Design review of a nanobody against a DUF6950 domain-containing protein

The starting design is a 118-residue nanobody with no reliably modeled position on its target, a DUF6950 domain-containing protein from Alphaproteobacteria. All structures and binding effects here are computed estimates, untested by experiment.

Target sequence: MSELIRRAEATRRTINKYRARPFDWKTRSTCIHMARSHLRNMGHKPPSVPDFRSAVGARRALAKTGFDSLTALLDSLLPRIAPAEMLVGDIAILPGDEGMEGIVISAGGKLIGYNEDAPDGVKPLMALVPLPAAWRA

Starting nanobody: QWQLVESGGGLVQAGGSLRLSCTASGFTVRKYSTGWYRQTAGNEREWVAFILSDGRIFYADSVKGRFTISRDNAKNTVYLQMNSLKPEDTAVYYCATPRGQSASGFSWGQGTPVTVSS

Predicted complex (target, then binder):
Amino acid sequence: MSELIRRAEATRRTINKYRARPFDWKTRSTCIHMARSHLRNMGHKPPSVPDFRSAVGARRALAKTGFDSLTALLDSLLPRIAPAEMLVGDIAILPGDEGMEGIVISAGGKLIGYNEDAPDGVKPLMALVPLPAAWRA
Amino acid sequence: QWQLVESGGGLVQAGGSLRLSCTASGFTVRKYSTGWYRQTAGNEREWVAFILSDGRIFYADSVKGRFTISRDNAKNTVYLQMNSLKPEDTAVYYCATPRGQSASGFSWGQGTPVTVSS
């Protein structure tokens, strides 16, 4: 089976899981939880997500790992790539708070992720910002 | 209570220069990524230059080599130095900081108009 077909199927599985899951720290439906689920669908063995229930709790959990940012954590798990080289299933960071960037997944020609102001599930996102970093998942 | 106030726009001849300023209150520009955007009538806003909280800088291809973004943490201000201006650079310029994960999480300034005459 083509690698691109396999990547597309894994990505569709992730999107299907999260498209109807509202963003919610307490039900573990955030971009961090989506990203971990996606990495497993792609065949990776990422660490378990700690039991945090808020943005503050997530920053504390990240600090306990010794990483200053989600970018730094993802660098430890996956090969860095240029955003222009993303294939379906690859992941990227959006700009955000120090240590709490947003995480998005490439669905080919579109990026998919949560929008906290309309939090009823993952959605296609407009590229209104540069992508500071991307990884081959 | 987060506010961003742009200044420095105006009318300038092609080939000239302007320096835009974006002064923040309610947050610190050192800890949050900040960018400049521009919008012409009837079009979507486009990002122009961006400085990340960690200091990395990105430019749109249309402005590379002509525009420079910088940050003064002591004044809580981000600048856009615009050199070799072209009529195509005519737009309302906004500064913004993404607070969340998408465009809907931005804090925006009011905009400062720039007109470049031929």

Numbering runs sequentially along each chain, without an antibody scheme. Each step changes the parent, meaning the best binder so far.

Step 1 changes Lys31 to Arg and Tyr32 to Glu in CDR1, where neither has a dependable contact. The binder ends up with worse predicted binding, and both changes are dropped. It still has no clear placement, so contacts cannot explain the decline.

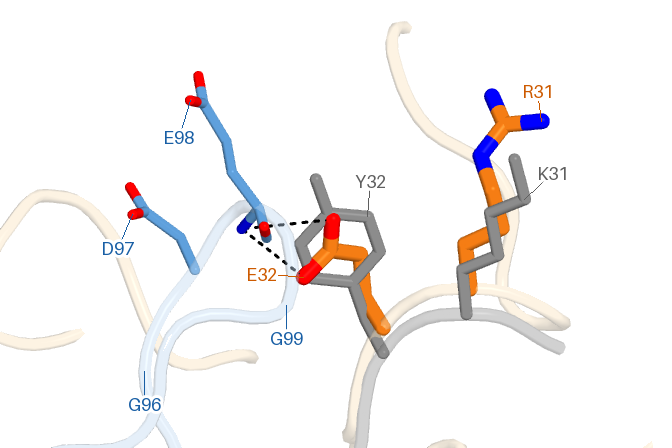
Lys31 to Arg and Tyr32 to Glu near target Asp97 and Glu98, with old side chains gray, new ones orange and target residues blue. These views use one predicted model apiece and draw its polar contacts as dashes; only those that persist from model to model count as bonds in the text.

Step 2 changes Phe106 to Trp in CDR3, again with no established contact. This binder is a weaker predicted hit than the parent, so Phe106 stays. Its position remains uncertain, leaving the cause unknown.

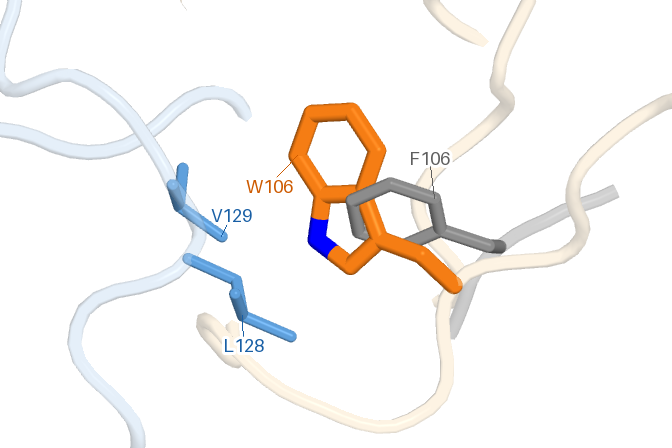
Phe106 to Trp near target Leu128 and Val129.

Step 3 changes Ser102 to Phe and Ser104 to Phe, two CDR3 residues without defined partners. The complex is predicted to form far more readily, and this becomes the parent. The binder now settles into place. Phe102 lies against target Phe23, Trp25, Cys31, Ile32, Ala55, Ala58 and Met100, and Phe104 against target Leu94, Leu125 and Val129. Backbone hydrogen bonds join Phe102 to target Met100, and Phe104 to target Tyr114 and Glu116. The rings probably anchor the loop by covering hydrophobic surface that serines cannot, though their shares of the gain are not separable.

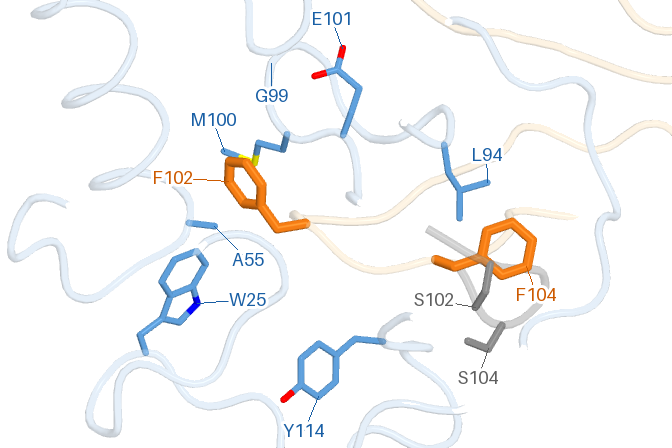
Ser102 to Phe and Ser104 to Phe, with the old binder laid onto the new pose, near target Trp25, Leu94, Met100 and Tyr114.

Step 4 changes Phe58 to Tyr in CDR2 and Arg99 to Gly in CDR3. Phe58 rests on target Pro130, while Arg99 grazes target Gly96, Asp97 and Glu116. Predicted binding worsens sharply, and the parent stands. The variant loses its defined position. Glycine may loosen the loop and remove a useful charge near acidic residues, or the added hydroxyl may fit poorly.

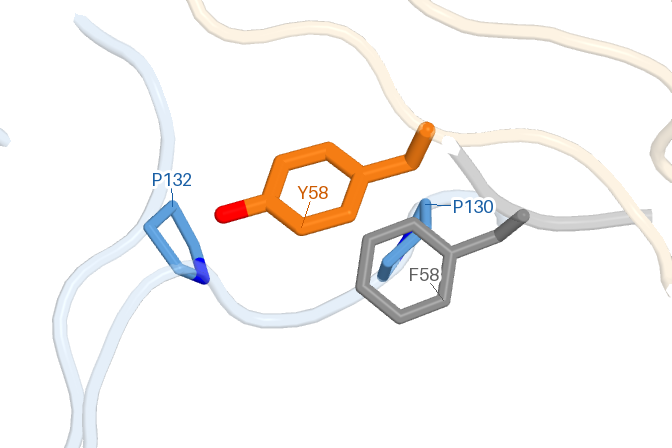
Phe58 to Tyr near target Pro130 and Pro132.

Step 5 changes Tyr32 to His and Pro98 to Val, which touch target Asp97 and Pro95 respectively. The pair leaves predicted binding about as it is and is not kept. Both new residues retain those partners. Elsewhere, Arg99 gains a salt bridge to target Asp117, Gln101 loses a hydrogen bond to target Glu116, and Phe102 trades target Phe23 and Cys31 for Leu70. These shifts may cancel.

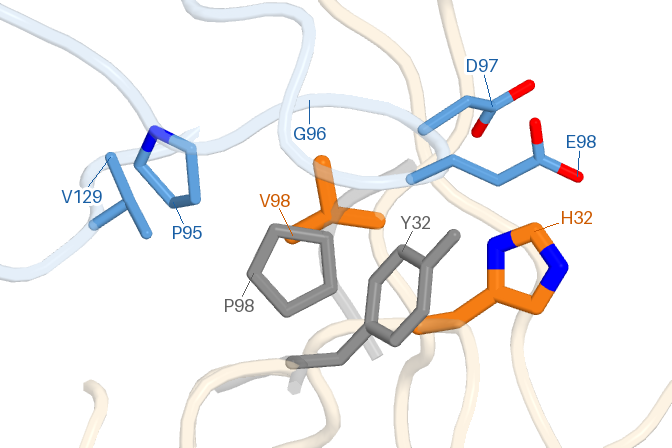
Tyr32 to His and Pro98 to Val near target Pro95 and Asp97.

Step 6 changes Ala103 to Arg, between the two new rings, where alanine touches target Tyr114. The binder ends up binding better in the model and becomes the parent. Arg103 keeps that contact and reaches target Phe23 and Glu116, while Gln101 and Phe102 shift contacts as in step 5. The longer side chain probably helps by covering aromatic surface and bringing positive charge near a glutamate.

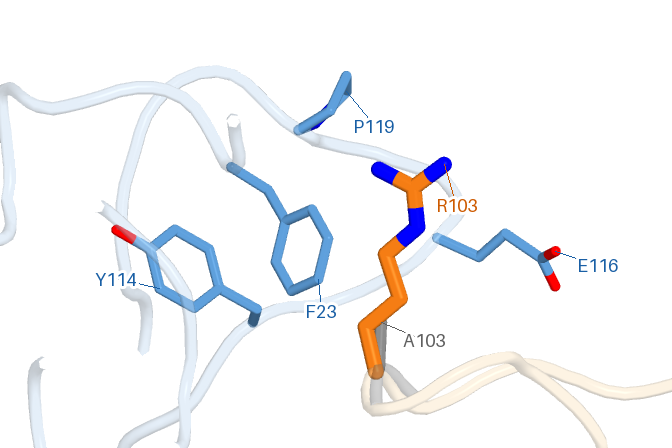
Ala103 to Arg near target Phe23, Tyr114 and Glu116.

Step 7 changes Leu52 to Ile in CDR2 and Phe104 to Ser. Leu52 meets target Pro132, and Phe104 meets target Leu94 and Val129. The result is a weaker predicted hit and is discarded. Ile52 keeps its partner. Ser104 preserves the backbone hydrogen bonds but now touches target Asn115 and Leu125. Loss of the ring's hydrophobic packing is the likelier cause.

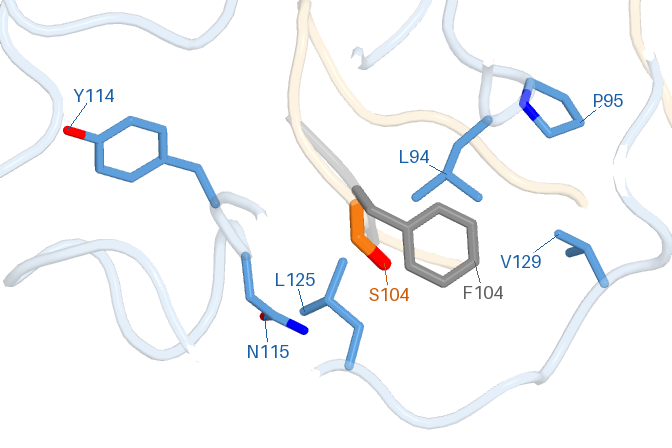
Phe104 to Ser near target Leu94, Asn115, Leu125 and Val129.

Step 8 changes Phe50 to Leu in CDR2 and Gly105 to Ala in CDR3. Phe50 covers target Val129 and Pro130, while Gly105 brushes target Glu116. The complex is expected to form far less readily, so neither is kept. Leu50 reaches only target Pro130, and Ala105 presses against target Glu116. The salt bridge from binder Lys31 to target Glu98 disappears, as does packing by binder Ser33 and Arg56. Reduced coverage at 50 or crowding at 105 could be responsible.

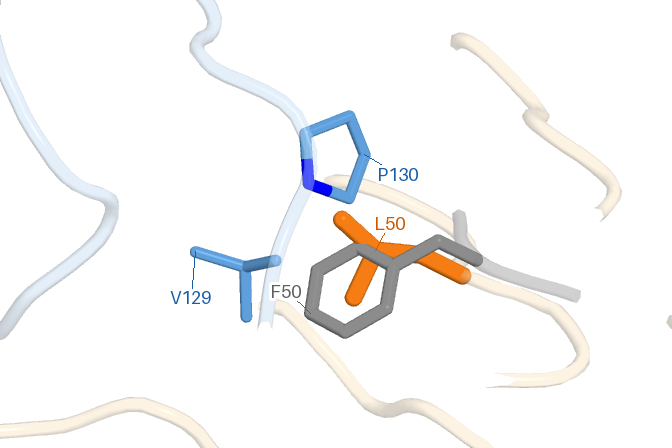
Phe50 to Leu near target Val129 and Pro130.

Step 9 changes Gln101 to Trp and Phe104 to Glu. Gln101 lies against target Ala55, Asp97 and Met100, and Phe104 against target Leu94 and Val129. Modeled binding worsens greatly, and the parent stays. No reliable placement survives. A carboxylate probably suits the hydrophobic patch poorly, and tryptophan may also be too bulky at 101.

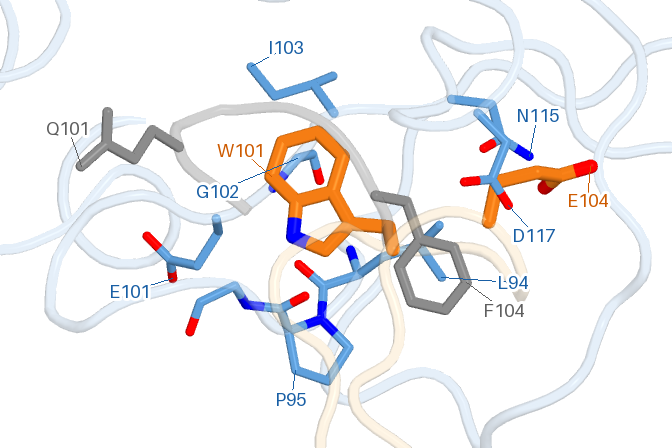
Gln101 to Trp and Phe104 to Glu, with the variant laid onto the parent's pose, near target Leu94, Pro95 and Asn115.

Step 10 changes Pro98 to Glu, where CDR3 rests on target Pro95. This greatly weakens predicted binding and is dropped. The binder no longer has a clear position. Since valine was tolerated here in step 5, the likely problem is a longer, charged side chain at a nonpolar contact, more than the loss of proline.

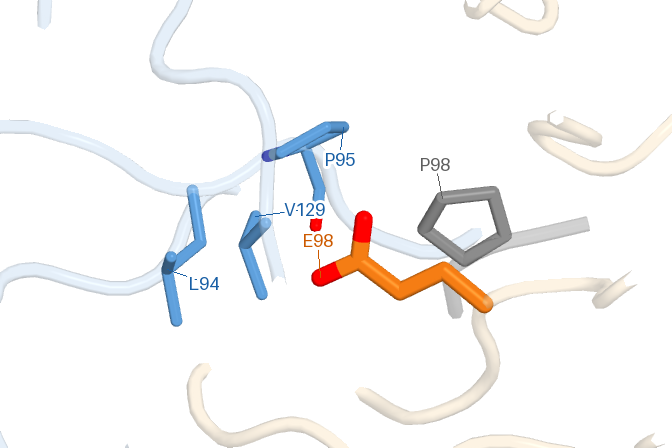
Pro98 to Glu near target Leu94, Pro95 and Val129.

Step 11 changes Phe102 to Ile. The ring sits among target Trp25, Ile32, Ala55, Ala58, Leu70 and Met100. Predicted binding ends up far worse, so Phe102 stays. Ile102 keeps the backbone hydrogen bond and picks up target Phe23 and Cys31, but misses target Ala55, Ala58 and Leu70. Binder Lys31 and Ser33 also lose contacts. This isolated change suggests that the pocket needs the ring's reach and shape as well as hydrophobicity.

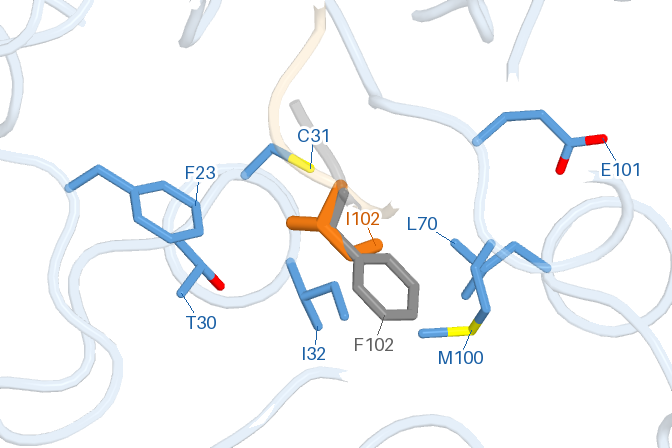
Phe102 to Ile near target Phe23, Ile32, Leu70 and Met100.

Step 12 changes Phe50 to Lys and Phe102 to Val. The first ring covers target Val129 and Pro130, and the second fills the pocket just described. This binder is a far weaker predicted hit and is set aside. It cannot be placed reliably. Valine probably underfills the pocket, while lysine brings charge to a nonpolar surface.

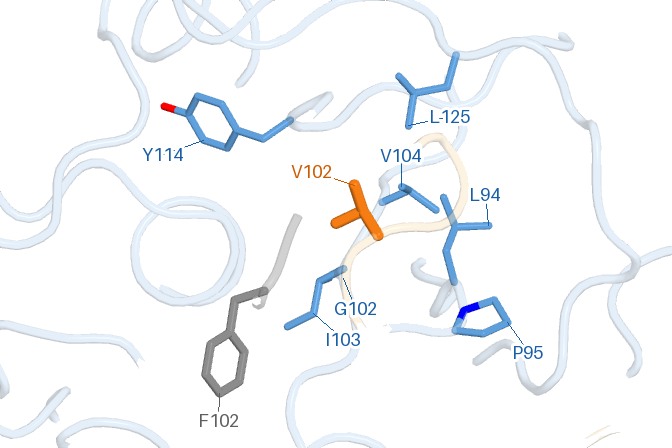
Phe102 to Val, with the variant laid onto the parent's pose, near target Leu94, Val104 and Tyr114.

Step 13 changes Pro98 to Val and Phe106 to Leu. Pro98 touches target Pro95, and Phe106 touches target Leu128 and Val129. The complex is predicted to form more readily, and both changes carry forward. Val98 keeps its partner, while Leu106 only skims target Ala127 and Val129. Framework Trp47 gains target Val129, Phe102 regains target Phe23, and Arg99 forms a salt bridge with target Asp117, although binder Lys31 and Arg56 lose contacts. That bridge also accompanied Val98 in step 5. The pair may let the loop seat better, but neither change is tested alone.

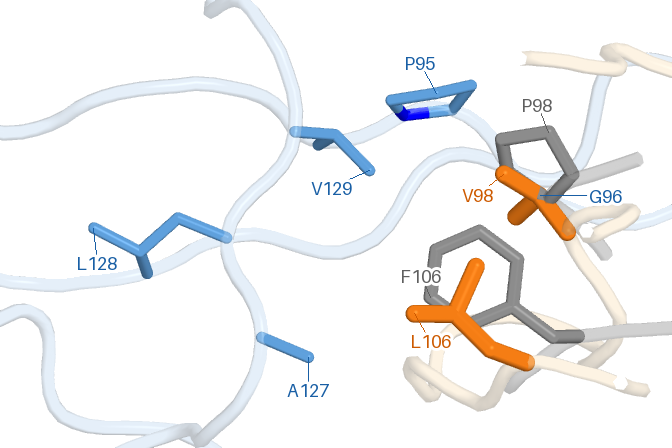
Pro98 to Val and Phe106 to Leu near target Pro95, Leu128 and Val129.

Step 14 changes Phe102 to Gly and Arg103 to Met. Phe102 occupies its pocket, while Arg103 lies along target Phe23, Tyr114 and Asn115 and now has a salt bridge with target Glu116. Computed binding worsens, and the parent is retained. Gly102 makes only glancing contacts, and Met103 keeps arginine's packing without the bridge. The emptied pocket and lost charge may both contribute.

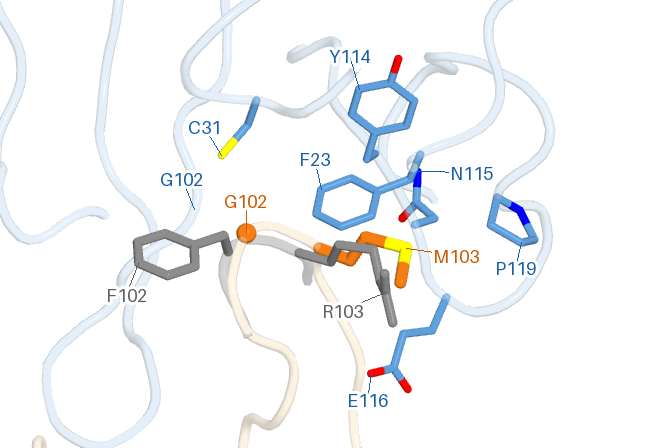
Phe102 to Gly and Arg103 to Met near target Phe23, Tyr114 and Glu116.

Step 15 changes Phe50 to Ile and Arg56 to Val. Phe50 lies on target Val129 and Pro130, and Arg56 just reaches target Pro132. The pair weakens predicted binding and is dropped. Ile50 keeps both partners, Val56 has no lasting contact, and Trp47 loses target Val129. Binder Lys31, Tyr37 and Leu106 gain contacts, so the explanation is unclear, though a flat ring may fit better at 50.

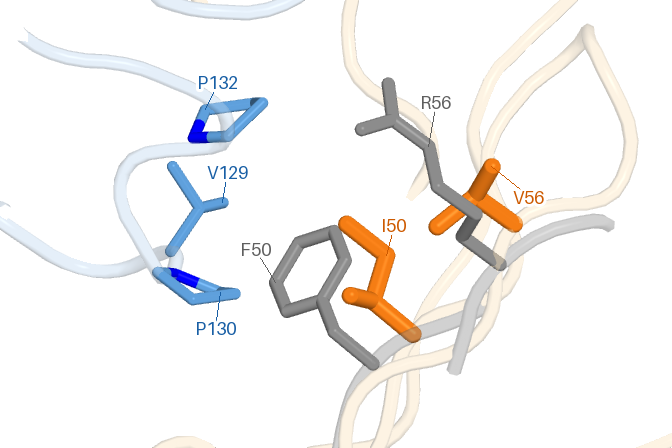
Phe50 to Ile and Arg56 to Val near target Val129, Pro130 and Pro132.

Step 16 changes Phe102 to Ser and Arg103 to Ala, replacing the pocket ring and the charged partner of target Glu116. The binder ends up with far worse predicted binding, and neither is kept. Ser102 touches target Phe23 and Trp25 and hydrogen bonds to the backbone of target Cys31, but loses the remaining packing and the bond to target Met100. Ala103 loses target Asn115 and the salt bridge. Shortening both side chains may explain why this costs more than step 14.

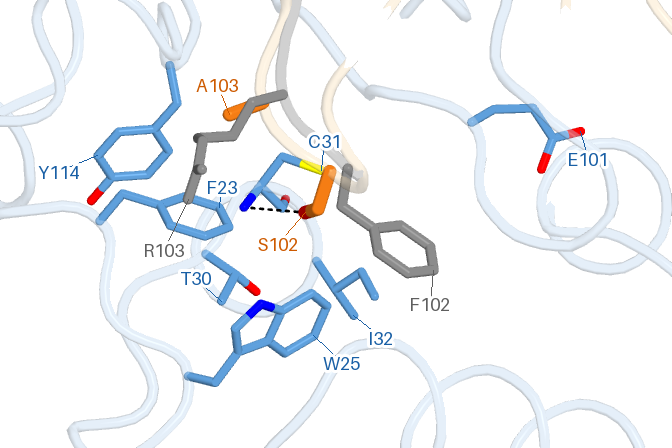
Phe102 to Ser and Arg103 to Ala near target Phe23, Trp25, Cys31 and Tyr114.

Step 17 changes Ser33 to Ala, where CDR1 touches target Pro95. This binder is a comparable predicted hit to the parent, which stays. Ala33 makes the same contact, suggesting that the hydroxyl matters little.

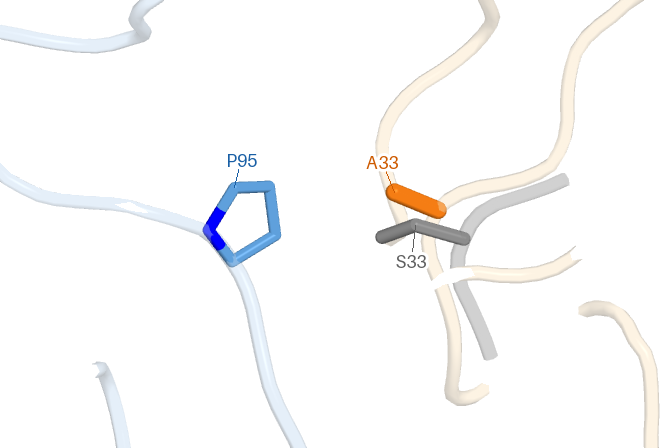
Ser33 to Ala near target Pro95.

The best design comes from step 13 and is predicted to bind far better than the start, with a confidently modeled interface. Its changes all lie in CDR3: Pro98 to Val, Ser102 to Phe, Ala103 to Arg, Ser104 to Phe and Phe106 to Leu.

Final nanobody: QWQLVESGGGLVQAGGSLRLSCTASGFTVRKYSTGWYRQTAGNEREWVAFILSDGRIFYADSVKGRFTISRDNAKNTVYLQMNSLKPEDTAVYYCATVRGQFRFGLSWGQGTPVTVSS

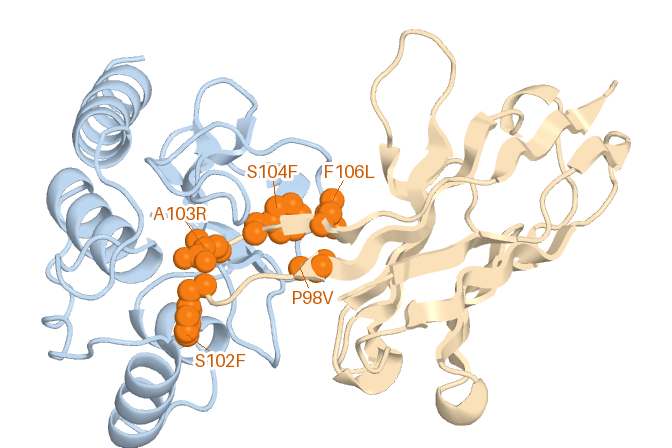
The final complex, with the target pale blue, the binder pale orange and side chains that differ from the start as orange spheres.

The predictions favor a CDR3 that hydrogen bonds to the target backbone at Asp97, Met100, Tyr114 and Glu116 while presenting two aromatic rings. Binder Phe102 fills the pocket around target Trp25, Ala58 and Leu70, and binder Phe104 covers target Leu94, Leu125 and Val129. Between them, the long, positive Arg103 suits target Tyr114 and Glu116. A compact nonpolar residue at binder 98 is favored together with Leu106, and Arg99 pairs with target Asp117. Binder Trp47, Phe50 and Phe58 provide an aromatic surface around target Pro130, while position 33 accepts serine or alanine. The models argue most directly against replacing the ring at 102 or placing glutamate at 98. Less directly, because those changes came in pairs, they disfavor smaller or charged residues at 50 and 104.